Substitutions in a minibinder against a Streptomycetaceae carrier domain-containing protein

The target is a carrier domain-containing protein from Streptomycetaceae, possibly a single domain of it, and the binder is a three-helix minibinder of 70 residues. All structures and binding outcomes here are computed predictions, with no experiment behind them.

Target sequence: MSVAFNLLMQILMETFGLPKRNLHPDATFAELEMDSLSLTELSVLIEEHTGLQMSPFRVKITLTEAADLVDDAADEYLDRMAAAEQEQQRVATARARA

Starting design: PPPTAGTRYFERVRREYEKLPGIDFSLFDRALDAIERGEELSEEVIAELQSALREIRRRNREAQERARAQ

Here is the predicted structure of the unmutated complex.
């Protein structure tokens, strides 16, 4: 299982007290009896563990889909950091040649 | 009817952090009321909730670090 899926399992079990037997890949947040407030709370907990700012998940998505959204956010963040590093390198090189 | 996961989590957060100054827990009460009425939370309300939760967790980290420094 992915790192993101394992993180979600950990938070849902330890923080929200959900039983492990309910936390399977095809379970939806609605089936886990989570609502918009609890999903908003989950988004901040994910950010605390990962540094990624997340929109709250919708109640109808599965744990697998949520893990995929975390992975997508991580990929987007890494792409932004790579682009920023390239720009910093260009600025540093230009300044050094001046 | 049994409380949701979010209600159980919020009650823990309130108990653990209610001593922190400057936290407006009425925002969470208003959000719960809206959900009970079947209303969706607006993006502005979601952002306010996220900001409040970030602040609660930031202050908790600061309190833990202060306790260790003593």
């Amino acid at each position: 299982m992915s790192v993101a899926f394992n993180l979600l399992m950990q938070i849902l079990m330890e923080t929200f007290g959900l039983p492990k037997r309910n936390l399977h890949p095809d379970a939806t947040f609605a089936e886990l009896e989570m609502d918009s407030l609890s999903l908003t709370e989950l988004s901040v907990l994910i950010e605390e563990h990962t540094g990624l700012q997340m929109s709250p998940f919708r109640v109808k998505i599965t744990l697998t889909e949520a893990a995929d959204l975390v992975d997508d956010a991580a990929d987007e963040y890494l792409d932004r950091m790579a682009a920023a590093e390239q720009e910093q390198q260009r600025v540093a090189t230009a300044r050094a040649r001046a | 009817p049994p409380p949701t996961a979010g209600t159980r989590y919020f009650e823990r957060v309130r108990r653990e952090y209610e001593k922190l100054p400057g936290i407006d827990f009425s925002l969470f009460d208003r959000a719960l009321d809206a959900i009970e009425r079947g209303e969706e939370l607006s993006e502005e309300v979601i952002a306010e909730l996220q900001s409040a939760l970030r602040e609660i967790r930031r202050r908790n980290r600061e309190a833990q670090e202060r306790a260790r420094a003593q």

The starting design lays helix 3 along the target. Binder Leu49 and Leu53 cover target Leu37, Thr40, Glu41 and Val44, while binder Gln50 hydrogen-bonds to target Ser43 and the Met54 backbone. Binder Arg54 pairs with target Glu47, and binder Arg57 and Arg61 with target Glu48. Helix 1 reaches target Thr15 and Phe16, and helix 2 meets target Asp35 and Leu37. Each mutant carries binder substitutions made on the working design, meaning the best design so far.

1. Once p.Gly6Glu, p.Tyr9Asn, p.Gln50Trp and p.Arg57Tyr are made, the predicted interaction is severely undermined. The mutant cannot be placed reliably, so only the old contacts offer clues. Tryptophan probably cannot reproduce the hydrogen bonds of binder Gln50, tyrosine lacks the charge to pair with target Glu48, and asparagine offers target Phe16 no ring.

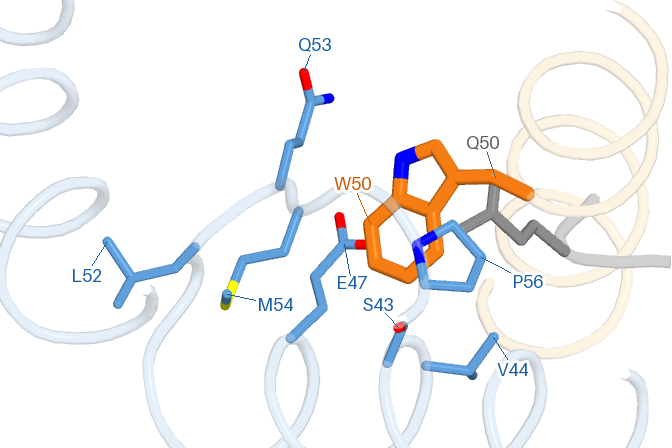
Binder p.Gln50Trp near target Ser43, Val44 and Met54, with the old side chain gray, the new one orange and target residues blue. Dashes in these pictures mark polar contacts in a single prediction; the text goes by what most predictions agree on, which may be fewer bonds.

2. Relative to the working design, p.Phe10His, p.Leu32Tyr, p.Leu49Glu and p.Gln50Lys make the modelled interaction far weaker. No dependable pose emerges. Both binder leucines rested against target Leu37, a nonpolar side chain likely to be a poor neighbour for glutamate, and the Gln50 amide is gone again.

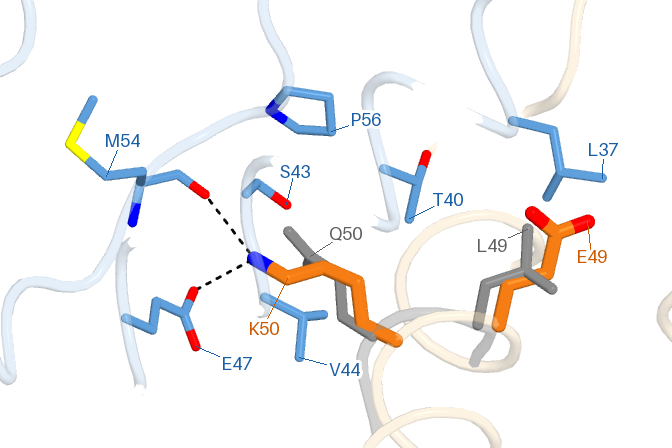
Binder p.Gln50Lys and p.Leu49Glu with target Leu37, Thr40, Ser43 and Val44.

3. For the mutant carrying p.Phe10Ala and p.Val13Leu, predicted affinity is higher, and it becomes the working design. Binder Phe10 only grazed target Glu41, and neither new residue holds a steady contact, so the effect is presumably indirect. Binder Arg8 gains a salt bridge to target Glu33, binder Tyr9 trades target Thr15 for Leu37, and binder Thr4 loses its hydrogen bond to target Asp35.

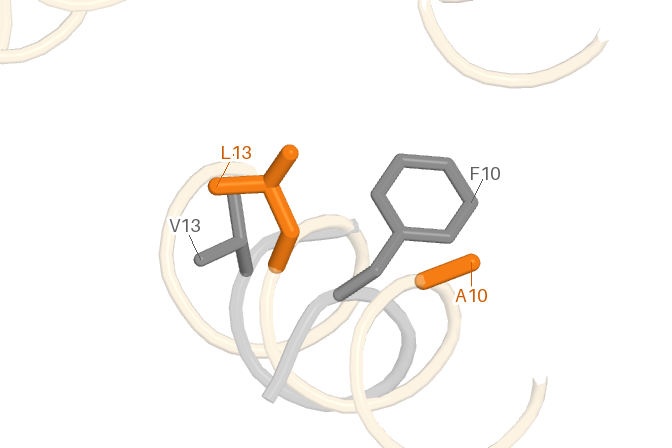
Binder p.Phe10Ala and p.Val13Leu, with the old binder laid onto the new pose and no target residue near enough to draw.

4. Together, p.Ala5Glu and p.Arg12Ile make predicted binding much weaker. Binder Ala5 lay against target Glu33, so glutamate there brings two negative charges together. Isoleucine also gives up the salt bridge that binder Arg12 makes with target Glu41 in the working design. Both changes plausibly suit this acidic surface poorly.

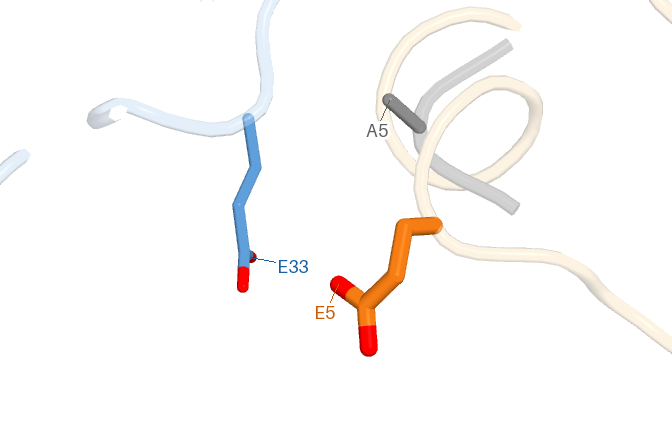
Binder p.Ala5Glu beside target Glu33, with the old binder laid onto the new pose.

5. With p.Arg12Tyr and p.Arg54Pro in place, the computed interaction is greatly undermined. The salt bridges to target Glu41 and Glu47 disappear. Binder Pro54 touches target Val44, but proline lacks a backbone NH and may distort helix 3. New hydrogen bonds near the binder's N-terminus evidently do not compensate.

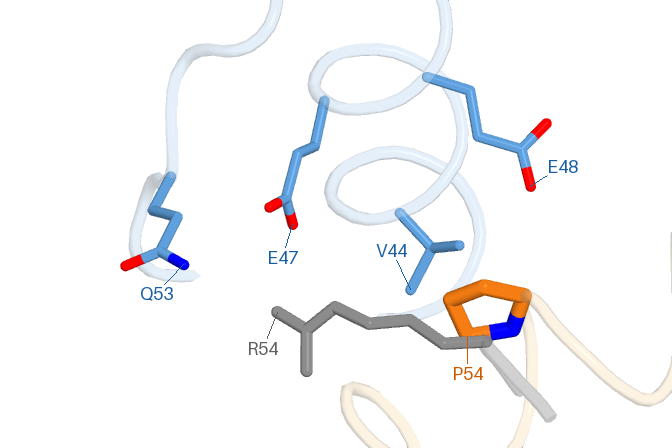
Binder p.Arg54Pro with target Val44, Glu47 and Glu48.

6. Compared with the working design, p.Arg12Met, p.Phe28Leu, p.Leu49Arg and p.Arg57Lys leave the predicted interaction far weaker. The new pose is uncertain. Lysine keeps the charge that faced target Glu48, so likelier causes are the removal of target Glu41's salt-bridge partner and an arginine where leucine covered target Leu37.

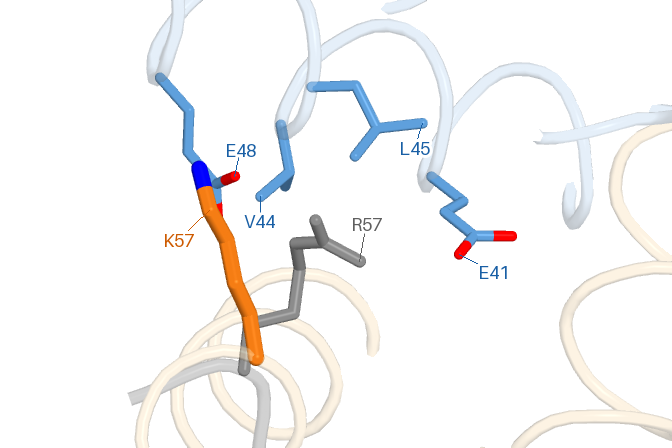
Binder p.Arg57Lys near target Leu45 and Glu48, with the mutant laid onto the earlier pose.

7. The mutant with p.Leu41Arg and p.Ile46Met has much lower expected affinity. Binder Leu41 sat against target Ser36 and binder Ile46 against target Pro56. Longer, more flexible side chains may fit these spots badly, though there is no trustworthy pose to show it.

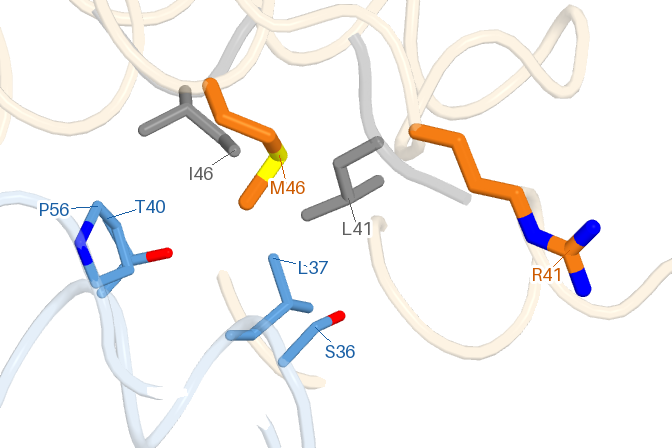
Binder p.Ile46Met and p.Leu41Arg with target Ser36, Leu37, Thr40 and Pro56.

8. Combining p.Pro2Ala, p.Arg12Phe, p.Glu16Gln and p.Gln50Arg makes modelled binding far weaker. The complex has no reliable arrangement. Binder Pro2 and Glu16 had no lasting target contacts, so suspicion falls on losing the charge of Arg12 and the hydrogen-bonding amide of Gln50.

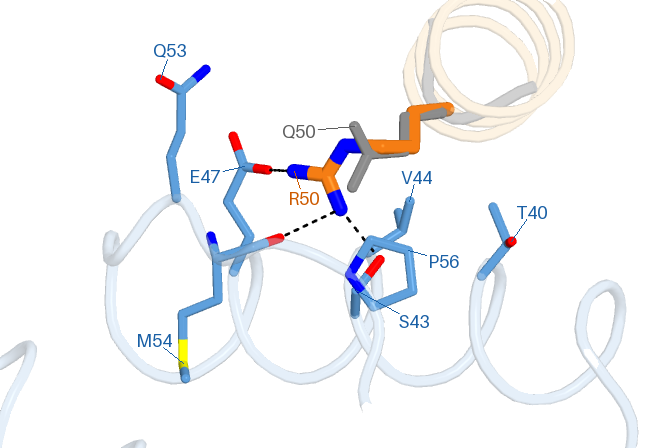
Binder p.Gln50Arg with target Ser43, Val44, Glu47 and Met54.

9. Once p.Ala5Val, p.Leu32Ile, p.Ile35Val and p.Gln64Glu are made, the predicted interaction is greatly strengthened, and all four carry forward. Binder position 5 moves from target Glu33 to Phe16, a natural partner for valine. Binder Val35 still covers target Asp35 and Leu37, while binder Ile32 only brushes that leucine and Glu64 stays clear. Binder Thr4 and the Gly6 backbone gain hydrogen bonds to target Asp35 and Ser38, respectively. Better seating of helix 1 may outweigh the losses, which include binder Arg8's salt bridge, but no single substitution can take the credit.

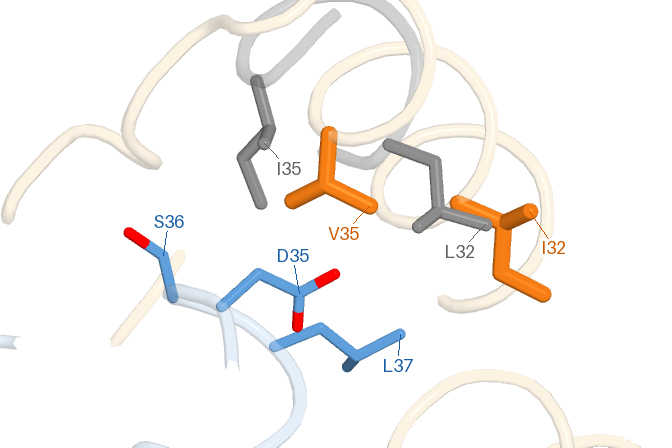
Binder p.Ile35Val and p.Leu32Ile with target Asp35, Ser36 and Leu37.

10. Relative to the working design, p.Asp33Ala and p.Val35Ser make the computed interaction neither clearly stronger nor weaker, and they are not kept. Binder position 33 has no steady contact either way. Binder Ser35 stays against target Leu37 and hydrogen-bonds to target Asp35, but binder Thr4 lets go of that aspartate, perhaps an even trade.

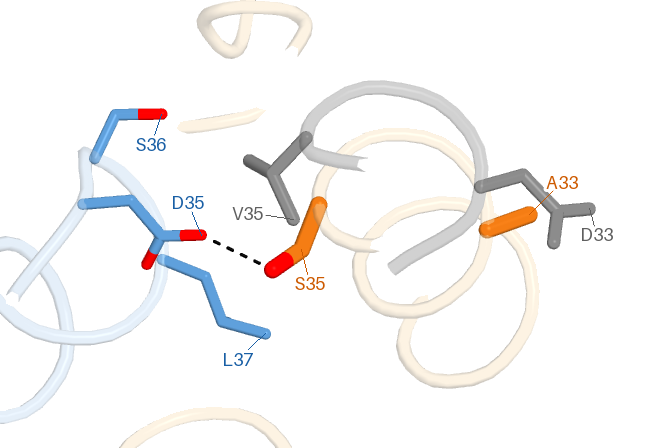
Binder p.Val35Ser and p.Asp33Ala with target Asp35, Ser36 and Leu37.

11. For p.Gly6Leu, p.Arg8Leu and p.Glu40Ser, predicted affinity is far lower. Binder Leu6 meets target Asp35, but the backbone hydrogen bond to target Ser38 goes, as do binder Thr4's contacts with the aspartate. The other two positions lose only glancing contacts, which suggests that bulk at position 6 unseats the start of helix 1.

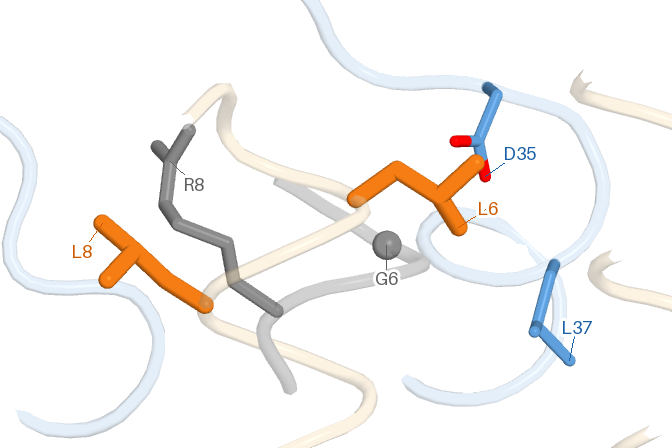
Binder p.Gly6Leu and p.Arg8Leu near target Asp35 and Leu37, with the old binder laid onto the new pose.

12. Together, p.Leu27Ile, p.Ala34Thr and p.Glu48Arg make predicted binding stronger, giving a new working design. None of these positions steadily touches the target before or after, although binder Leu49 regains target Leu37. A more positive binder may suit the acidic target, but the contacts explain little here.

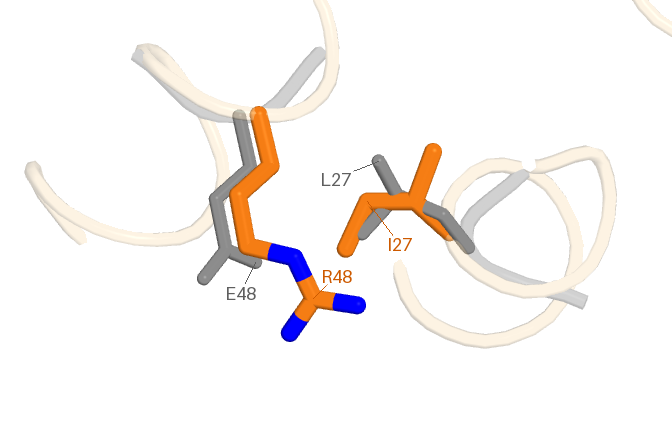
Binder p.Leu27Ile and p.Glu48Arg, with no target residue near enough to draw.

13. After p.Thr7Val, p.Leu41Lys, p.Leu53Glu and p.Arg54Lys, the modelled interaction is severely undermined. No credible pose results. Binder Leu53 lay against target Glu41 and Val44, where glutamate would meet a like charge and a nonpolar surface. Lysine may also be a poor replacement for binder Leu41 against target Ser36 and Leu37.

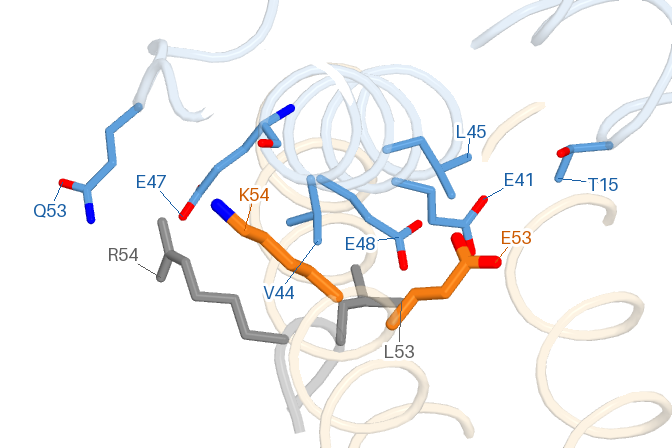
Binder p.Leu53Glu and p.Arg54Lys near target Glu41, Val44 and Glu47, with the mutant laid onto the earlier pose.

14. Against the working design, p.Thr4Ser, p.Gly6Ala and p.Leu53Val make the predicted interaction much weaker. Binder Ser4 scarcely reaches target Asp35, and binder Val53 keeps target Val44 but loses Glu41. Binder Ala6 touches target Leu37 and Ser38 without glycine's backbone hydrogen bond. Even conservative changes can apparently be costly at closely fitted positions.

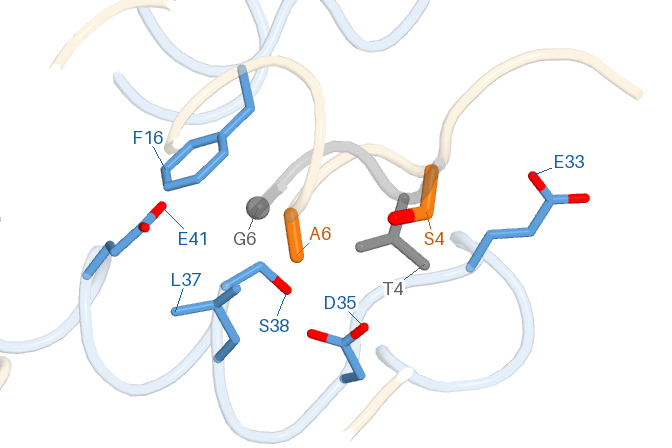
Binder p.Gly6Ala and p.Thr4Ser with target Asp35, Leu37 and Ser38.

15. The mutant bearing p.Glu39Asn, p.Arg54Phe and p.Arg61Gln has lower computed affinity. Binder position 39 skims target Ser36 as before. Binder Phe54 lies against target Val44 and Glu47, but this packing seems not to repay the lost salt bridges to target Glu47 and Glu48.

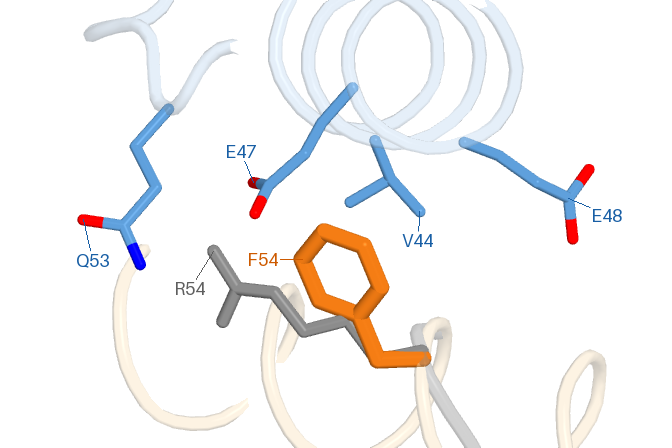
Binder p.Arg54Phe with target Val44, Glu47 and Glu48.

16. Introducing p.Thr4Asn, p.Val5Ser, p.Glu40Tyr and p.Ile46Asn makes expected binding weaker. Binder Asn4 retains a hydrogen bond to target Asp35, binder Ser5 still meets target Phe16, and binder Tyr40 reaches target Val59. Binder Asn46 exchanges contact with target Pro56 for a hydrogen bond to target Thr40. Lost nonpolar packing may be the cause, since binder Tyr9 and Leu49 also leave target Phe16 and Leu37, respectively.

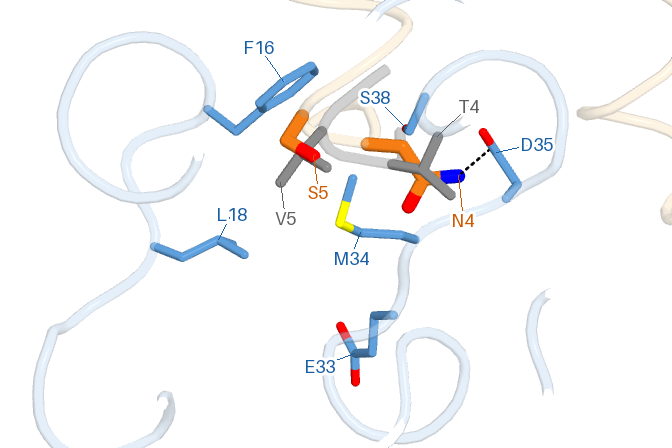
Binder p.Val5Ser and p.Thr4Asn with target Phe16, Glu33 and Asp35.

The best design overall is mutant 12, which includes the substitutions of mutants 3 and 9. Its interface is confidently modelled, and it is predicted to bind far better than the starting design.

Final design: PPPTVGTRYAERLRREYEKLPGIDFSIFDRAIDTVERGEELSEEVIARLQSALREIRRRNREAEERARAQ

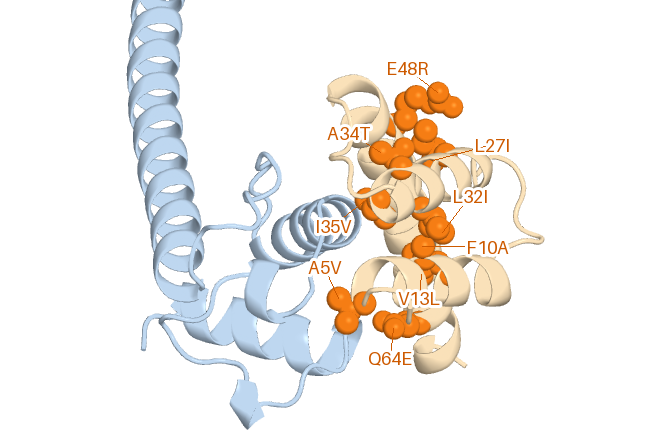
The whole final complex, with the target pale blue, the binder pale orange and side chains that differ from the start as orange spheres.

The predictions favor a nonpolar centre bordered by hydrogen bonds and positive charge, though grouped substitutions make each position's role an inference. Binder Val35, Leu41 and Leu49 cover target Leu37, binder Ile46 meets target Pro56, and binder Leu53 covers target Val44. Glutamine is favored at binder position 50, hydrogen-bonded to target Ser43, as are arginines at 54, 57 and 61, facing target Glu47 and Glu48. Around helix 1, the favored binder has Thr4 for target Asp35, Val5 and Tyr9 for target Phe16, Gly6 for a backbone bond to target Ser38, and Arg12 for the target Thr15 backbone. The predictions argue against charges in the nonpolar centre, acids beside target acids, side chains at position 6, proline within helix 3, and giving up Gln50 or these arginines.